# Reading a nanobody interface on yeast RAM2

An arginine stood out on the helical surface of the target, RAM2, the alpha subunit of protein farnesyltransferase and geranylgeranyltransferase type-1 from Saccharomyces cerevisiae. In the starting complex, this one residue met a leucine, an aspartate, a tyrosine and another arginine, all from the third binding loop (CDR3) of a 123-residue nanobody.

Target sequence: MEEYDYSDVKPLPIETDLQDELCRIMYTEDYKRLMGLARALISLNELSPRALQLTAEIIDVAPAFYTIWNYRFNIVRHMMSESEDTVLYLNKELDWLDEVTLNNPKNYQIWSYRQSLLKLHPSPSFKRELPILKLMIDDDSKNYHVWSYRKWCCLFFSDFQHELAYASDLIETDIYNNSAWTHRMFYWVNAKDVISKVELADELQFIMDKIQLVPQNISPWTYLRGFQELFHDRLQWDSKVVDFATTFIGDVLSLPIGSPEDLPEIESSYALEFLAYHWGADPCTRDNAVKAYSLLAIKYDPIRKNLWHHKINNLN

Starting nanobody: EVQLVESGGGLVQAGGSLRLFCAASGRGFKQWAMAWLRQAPGKRREWVATIRSEGSTYYADSVKDRFTISRDNAKNTVSLQMNSLKPEDTAIYFCARDLTTPYDALGTEFDYWGQGTQVTVSS

This is the structural model for those sequences.
């Protein structure tokens, strides 16, 4: 580990715009020294190896401190421009950042800094990003910041080559993982200018297969509705998806609405909700929608009964 | 700083055995997939074997059942046990970090490289 000499640097006291944040943090003598040196070196605009190391030490104890990340970026940009091998220099910085990421999995500033490094990089590689992304998702498969960064990478590199398969693998591992379902939709919205009829038919079959496995899983039902809304003009699915969804509710629509005890169990309340939404869009089927919402309010989703009554009122 | 250093190469008779080692410096070795590649004189570099972070192993058809890749995460090392060596195994052997995804053909993307160790198999 490199230890640098700062004896020529006069630490600046806490009297900057940073005062309110720092005053609420526990002050050790070591923390005060590090921040005093940082303030001094920032004011001098010193972009040196010792300044780089100082930012790493501060990030280790205060990883949410935006000013230090910005200073580190300025140092890295300067030192890479003097380097014999710019690609190697930035890859070493990304390797350091991987370590910081593993120690601070919920810090969003790491991912913003990582984007800045990739934008600076003369030959960035999406495949080089995949190991750290895999580790972070393996640790927490619903980490919003990691998923957001992966989506940014797809757009930045214009590369969606493996994203459908990746989302499929995560859905196979955990069919309830809504982040994986959302990423699958992100693929269809962004990856292609033109989606073929075969691809749309295969996607419907994928959705129906996953619903069949776990009919009371909200994620694929929400996905199905979203997919229809986005691609409605290109789909001729209406009767197929209505017939499919009906298989999960039995004959409850043919029964009189009585007390909840008189109504049968159904395989999926989300199927009933999907059908109610579908039928509510057409005056010819509005009575079916009113009955479906009534059944949701009475038995199949009474926690949200006020929502269902609101939906009924909006149908007139 | 990431460095990969190969060792264990040498001259061996056909039918013999050698064990190659790759020592990695730097952080994150435990998370990496690691590979061996080789380059015979006048030929393109070819993928030999990969070991993934979880321990799964993959081999090129030309070395399957003769070579065994293994790793020691405590020592940051990858090794290649080479048995039943043939003259066509003569090459410089390189250690590399393997970036190839499960969705790509094996042996297609690498970023950190060693300097290589010579293996010569005499007939």
């Amino acid at each position: 580990m490199e230890e640098y000499d700062y004896s020529d640097v006069k630490p600046l006291p806490i009297e900057t715009d940073l005062q309110d944040e720092l005053c609420r943090i526990m002050y050790t003598e070591d923390y005060k020294r590090l921040m005093g040196l940082a303030r001094a070196l920032i004011s001098l605009n010193e972009l040196s190896p010792r300044a780089l190391q100082l930012t790493a030490e501060i990030i280790d104890v205060a990883p949410a401190f935006y000013t230090i990340w910005n200073y580190r970026f300025n140092i890295v940009r300067h030192m890479m421009s003097e380097s014999e091998d710019t690609v190697l220099y930035l890859n070493k910085e990304l390797d350091w950042l991987d370590e910081v990421t593993l120690n601070n999995p919920k810090n969003y500033q790491i991912w913003s800094y990582r984007q800045s490094l990739l934008k600076l990089h003369p030959s960035p590689s999406f495949k080089r990003e995949l190991p750290i992304l895999k580790l972070m998702i393996d640790d927490d498969s619903k980490n919003y910041h990691v998923w957001s960064y992966r989506k940014w990478c797809c757009l930045f590199f214009s590369d969606f080559q493996h994203e459908l398969a990746y989302a499929s693998d995560l859905i196979e591992t955990d069919i309830y993982n809504n982040s994986a379902w959302t990423h699958r939709m992100f693929y269809w919205v962004n990856a292609k200018d033109v989606i073929s009829k075969v691809e749309l038919a295969d996607e419907l079959q994928f959705i129906m297969d996953k619903i069949q496995l776990v009919p009371q899983n909200i994620s694929p039902w929400t996905y199905l509705r979203g997919f229809q809304e986005l691609f409605h003009d290109r789909l001729q699915w209406d009767s197929k998806v209505v017939d499919f969804a009906t298989t999960f509710i039995g004959d409850v629509l043919s029964l009189p609405i009585g007390s909840p005890e008189d109504l049968p169990e159904i395989e999926s309340s989300y199927a009933l909700e999907f059908l109610a939404y579908h039928w509510g869009a057409d005056p010819c089927t509005r009575d079916n929608a009113v009955k479906a919402y009534s059944l949701l309010a009475i038995k199949y989703d009474p926690i949200r009964k006020n929502l269902w009554h609101h939906k009924i009122n909006n149908l007139n | 700083e990431v460095q990969l250093v190969e060792s264990g190469g040498g001259l061996v008779q056909a039918g013999g055995s050698l064990r190659l080692f790759c020592a990695a410096s730097g952080r994150g070795f435990k998370q990496w997939a690691m590979a061996w590649l080789r380059q015979a004189p006048g030929k393109r570099r070819e993928w030999v074997a990969t070991i993934r972070s979880e321990g799964s192993t993959y081999y090129a058809d030309s070395v399957k059942d003769r070579f065994t890749i293994s790793r020691d995460n405590a020592k940051n090392t990858v090794s290649l046990q080479m048995n039943s060596l043939k003259p066509e195994d003569t090459a410089i052997y390189f250690c590399a970090r393997d970036l190839t995804t499960p969705y790509d053909a094996l042996g297609t993307e690498f970023d950190y490289w060693g300097q290589g160790t010579q293996v010569t198999v005499s007939s």

All structures and binding changes were computed, and none was checked by measurement. Numbering runs sequentially along each chain and follows no antibody scheme. Each mutant was compared with the parent, the best design up to that point.

## 1. Arginine 27 to tryptophan

Arg27, in the binder's first loop (CDR1), lay against target Glu99 and formed a salt bridge with it. For the tryptophan mutant, predicted affinity stayed about level, and the parent was kept.

Trp27 spread over target Asp98, Glu99, Leu102 and Leu135, while binder Trp32 gained contact with target Pro131 and Leu135. This packing may have offset the loss of two salt bridges, including one from binder Asp111 to target Arg128, the arginine that met CDR3.

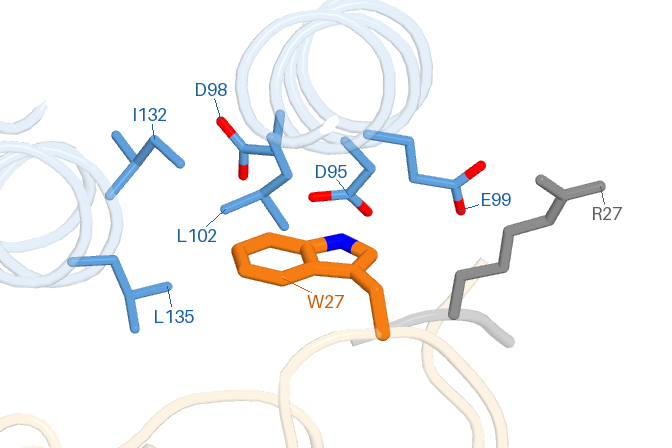
Arginine 27 (gray) to tryptophan (orange), with target residues including Asp98, Glu99, Leu102 and Leu135 in blue. Each close-up shows one of several predicted models, with close polar atoms joined by dashes; the description keeps to bonds found in a majority of the models.

## 2. Arginine 27 to leucine

The same arginine, partner of target Glu99, became a smaller, branched hydrophobic residue. Calculations indicated that this strongly disfavored complex formation.

The mutant could not be placed reliably on the target. Perhaps leucine gave up the charge without offering a ring's broad surface in return.

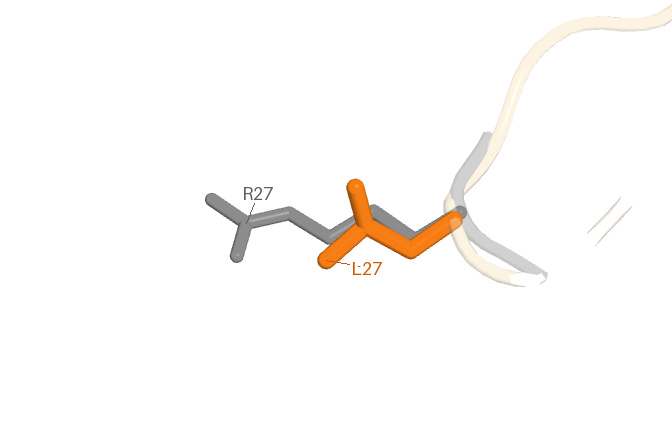
Arginine 27 to leucine, with the parent overlaid on the mutant's pose.

## 3. Tyrosine 103 to phenylalanine

In CDR3, Tyr103 rested against target His162, Ala165 and Asp169, hydrogen-bonding to the last. Relative to the parent, phenylalanine made the predicted interaction far weaker.

No dependable binding arrangement emerged. Since only a hydroxyl was removed, that polar group probably helped seat the loop.

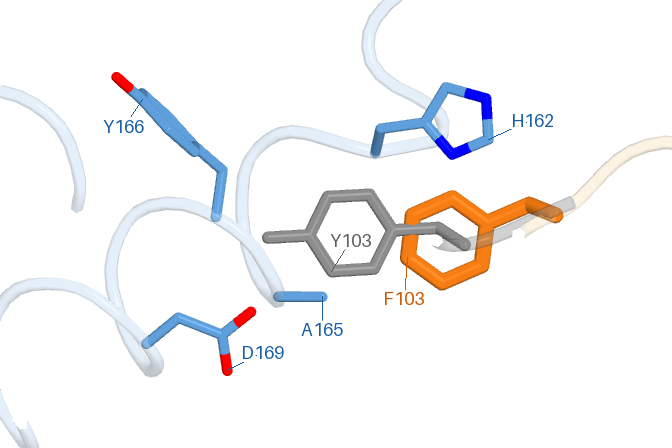
Tyrosine 103 to phenylalanine, with target His162, Ala165, Tyr166 and Asp169.

## 4. Arginine 27 to phenylalanine

This mutation replaced the arginine beside target Glu99 with a single aromatic ring. Predicted affinity rose, and the mutant became the parent.

Phe27 only grazed target Asp95. However, binder Lys30 reached target Leu135, and binder Gln31 gained contacts with target Asp98 and Pro131, although CDR3 lost some with target Arg128 and Asp95. The ring's own contacts did not explain the gain, which may have come from a resettling of CDR1.

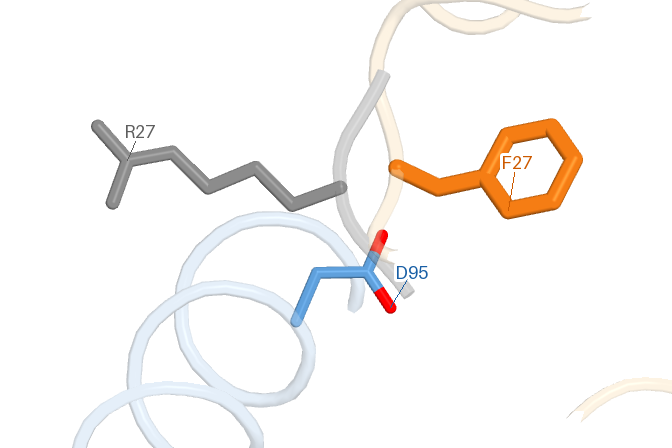
Arginine 27 to phenylalanine near target Asp95, with the parent overlaid on the mutant's pose.

## 5. Glutamine 31 to phenylalanine

Gln31 of CDR1 now hydrogen-bonded to target Asp98 and leaned on Pro131 and Leu135. In the calculations, phenylalanine disfavored complex formation.

The ring touched target Glu99, Leu102 and Leu135, giving up Asp98 and Pro131. Losses elsewhere included a salt bridge from binder Glu54 to target Lys134. A rigid ring may have fitted poorly where glutamine had sat.

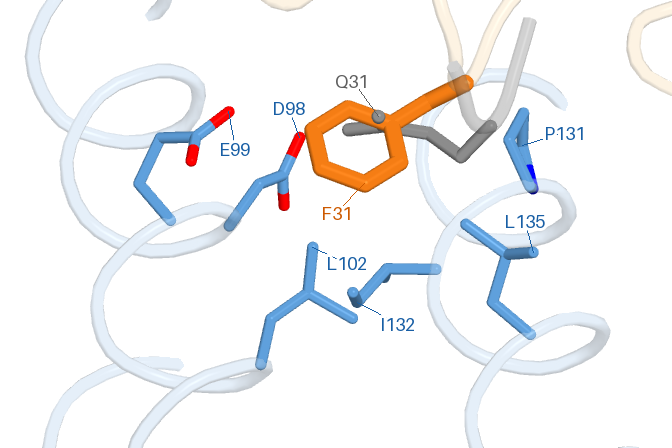
Glutamine 31 to phenylalanine, with target Asp98, Glu99, Leu102, Pro131, Ile132 and Leu135.

## 6. Tryptophan 32 to aspartate

Next along CDR1, Trp32 lay against target Arg128 and Pro131. Aspartate made the modelled interaction much weaker than the parent's.

The resulting complex was too uncertain to interpret. An acid near an arginine can look attractive, but it probably could not replace the large surface that tryptophan supplied.

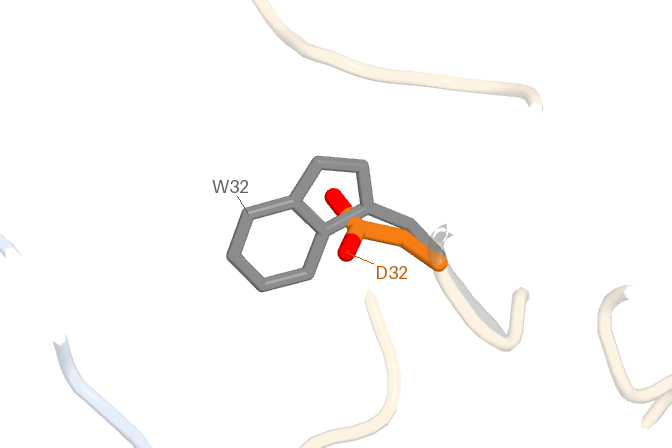
Tryptophan 32 to aspartate, with the parent superimposed on the mutant's pose.

## 7. Leucine 99 to glutamine

Leu99 of CDR3 only brushed target Lys127 and Arg128. For the glutamine mutant, predicted affinity fell sharply.

No trustworthy placement was found, and such light contacts did not explain so large a loss. Leucine may have supported the shape of its own loop.

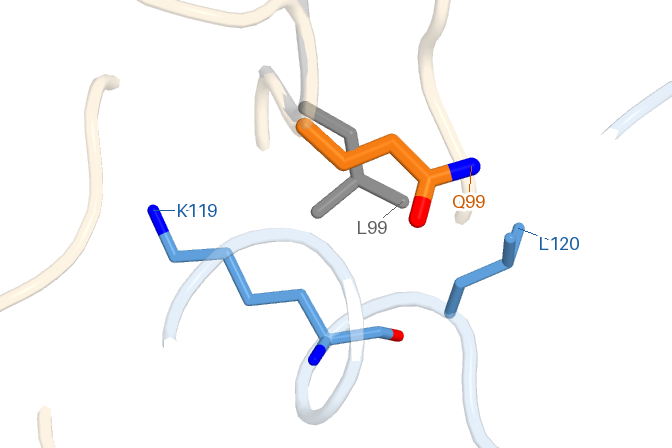
Leucine 99 to glutamine, with target Lys119 and Leu120 and the parent overlaid on the mutant's pose.

## 8. Glutamine 31 to tyrosine

The parent's Gln31 still linked target Asp98, Pro131 and Leu135. Calculations indicated that tyrosine disfavored binding.

Tyr31 met target Leu102 and Leu135 but, like phenylalanine, left Asp98 and Pro131. Binder Trp32 also exchanged target Arg128 for Asp98. Two aromatics behaving alike suggested a problem of shape that a hydroxyl could not repair.

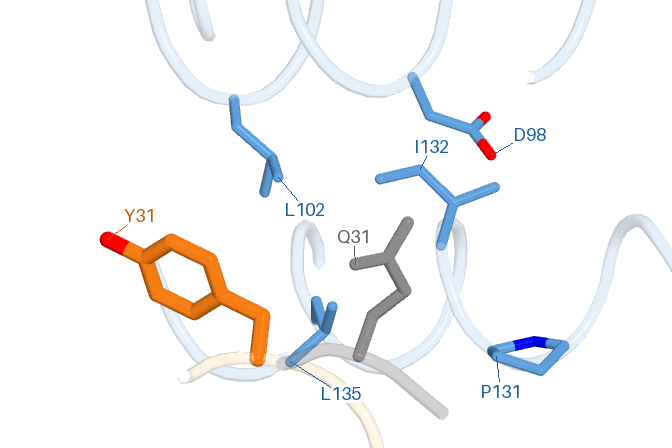
Glutamine 31 to tyrosine, with target Asp98, Leu102, Pro131, Ile132 and Leu135.

## 9. Tyrosine 112 to lysine

At the end of CDR3, Tyr112 made glancing contact with target Leu88 and Asn91. Lysine made the predicted interaction far weaker.

The mutant's position on the target was unresolved, so the cause remained uncertain. The ring may have braced the loop, or added positive charge may have been unwelcome near target Arg128.

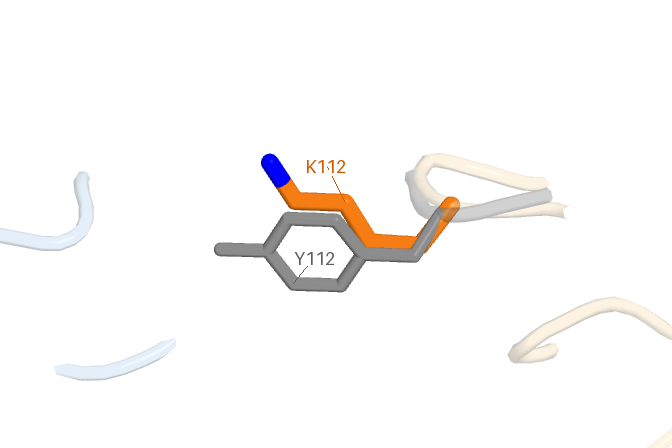
Tyrosine 112 to lysine, with the parent superimposed on the mutant's pose.

## 10. Glutamine 31 to isoleucine

Here binder Gln31, with its hydrogen bond to target Asp98, gave way to a branched hydrocarbon. Computed affinity rose, and Ile31 joined Phe27 in the parent.

Ile31 kept contact with target Asp98, Pro131 and Leu135 and added Leu102 and Ile132, while binder Phe27 settled against target Asp95. A compact side chain apparently suited this largely nonpolar patch better than either ring. The bridge from binder Glu54 to target Lys134 disappeared here too, so its loss alone was unlikely to explain mutant 5.

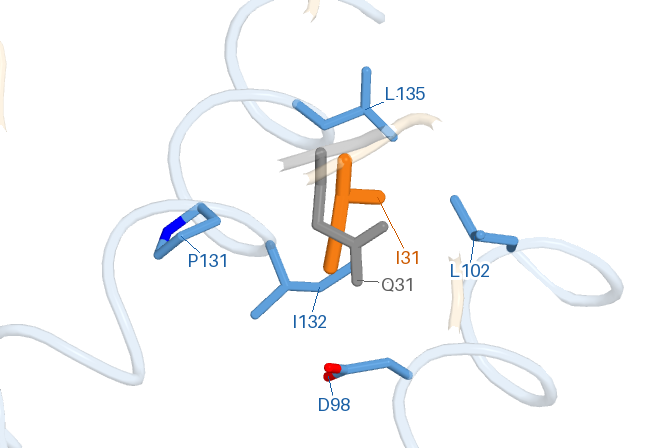
Glutamine 31 to isoleucine, with target Asp98, Leu102, Pro131, Ile132 and Leu135.

## 11. Tyrosine 103 to tryptophan

In this parent, Tyr103 rested on target His162 and Ala165. Calculations indicated that tryptophan was roughly neutral toward complex formation, so tyrosine stayed.

Trp103 kept both contacts and added target Tyr166, and binder Glu54 regained its salt bridge. Another aromatic with a polar group seemed acceptable, though the extra contacts brought no clear benefit.

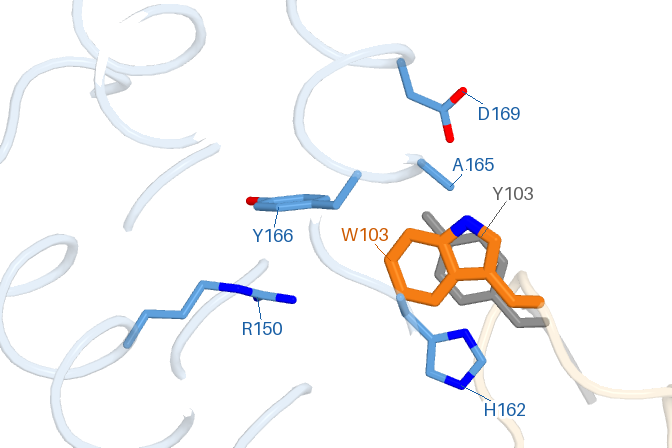
Tyrosine 103 to tryptophan, with target Arg150, His162, Ala165, Tyr166 and Asp169.

## 12. Glycine 28 to valine

Gly28 of CDR1 scarcely reached target Asp95, Glu99 and Leu102. Valine made the predicted interaction stronger and was carried forward.

Val28 pressed against target Asp98, Glu99 and Leu102, taking over the last from binder Ile31. Farther away, binder Tyr103 gained target Tyr166 and Asp169, and binder Asp104 hydrogen-bonded to target His162. Valine probably filled space that glycine had left empty, and may have stiffened the loop.

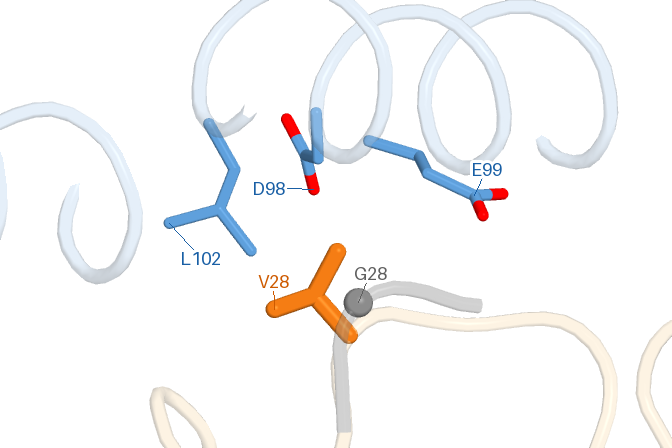
Glycine 28 to valine, with target Asp98, Glu99 and Leu102.

## 13. Glycine 26 to lysine

Gly26 of CDR1 skimmed target Asp95. For the lysine mutant, expected affinity stayed about level, and the parent was retained.

Lys26 also only skimmed that aspartate, forming no salt bridge. Binder Glu1 and Tyr112 gained contact with target Leu88, while Tyr112 lost a hydrogen bond to target Asp95. Position 26 seemed too peripheral for its charge to help.

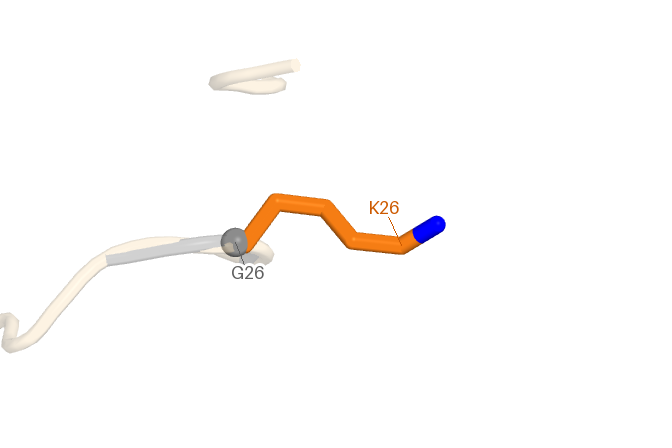
Close-up of glycine 26 to lysine.

## 14. Tyrosine 103 to methionine

Binder Tyr103 now lay across target His162, Ala165, Tyr166 and Asp169, hydrogen-bonding to the aspartate. Calculations indicated that methionine disfavored complex formation.

Met103 retained only target His162, which lost its hydrogen bond with binder Asp104. A slender chain apparently could not replace a broad, polar ring. The contacts did not explain why phenylalanine, tested in a different parent, had cost more.

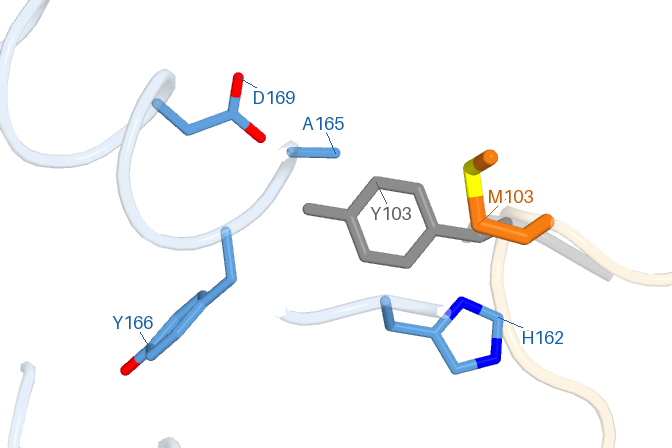
Tyrosine 103 to methionine, with target His162, Ala165, Tyr166 and Asp169.

## What RAM2 asked of a binder

The best design combined arginine 27 to phenylalanine, glycine 28 to valine and glutamine 31 to isoleucine. It was predicted to bind far better than the start, with a confidently modelled interface.

Final nanobody: EVQLVESGGGLVQAGGSLRLFCAASGFVFKIWAMAWLRQAPGKRREWVATIRSEGSTYYADSVKDRFTISRDNAKNTVSLQMNSLKPEDTAIYFCARDLTTPYDALGTEFDYWGQGTQVTVSS

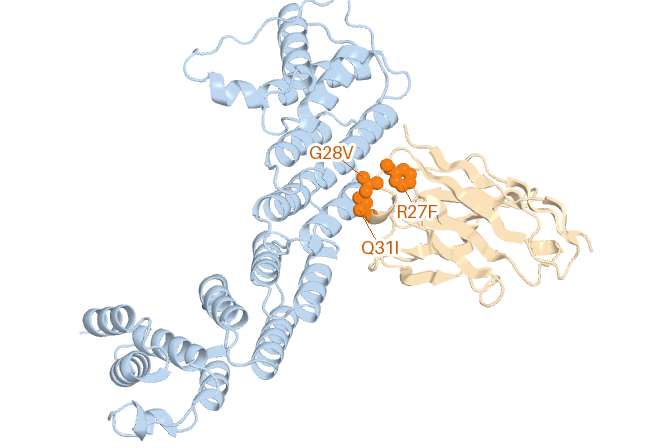
The final complex, with the target pale blue, the binder pale orange and side chains that differ from the start as orange spheres.

In CDR1, the predictions favored compact hydrophobic residues: valine at 28 against target Asp98, Glu99 and Leu102, and isoleucine at 31 against target Pro131, Ile132 and Leu135. They also favored phenylalanine at 27 and keeping Trp32 over target Arg128 and Pro131.

In CDR3, they favored an aromatic with a polar group at 103, and keeping Leu99 and Tyr112 despite their modest contacts. The final model also paired binder Asp104 and Glu109 with target Lys127, binder Asp111 with target Arg128, and binder Arg97 with target Asp95, although these binder residues were never mutated.

The substitutions to avoid in the binder, according to the predictions, were leucine at 27, phenylalanine or tyrosine at 31, aspartate at 32, glutamine at 99, phenylalanine or methionine at 103, and lysine at 112.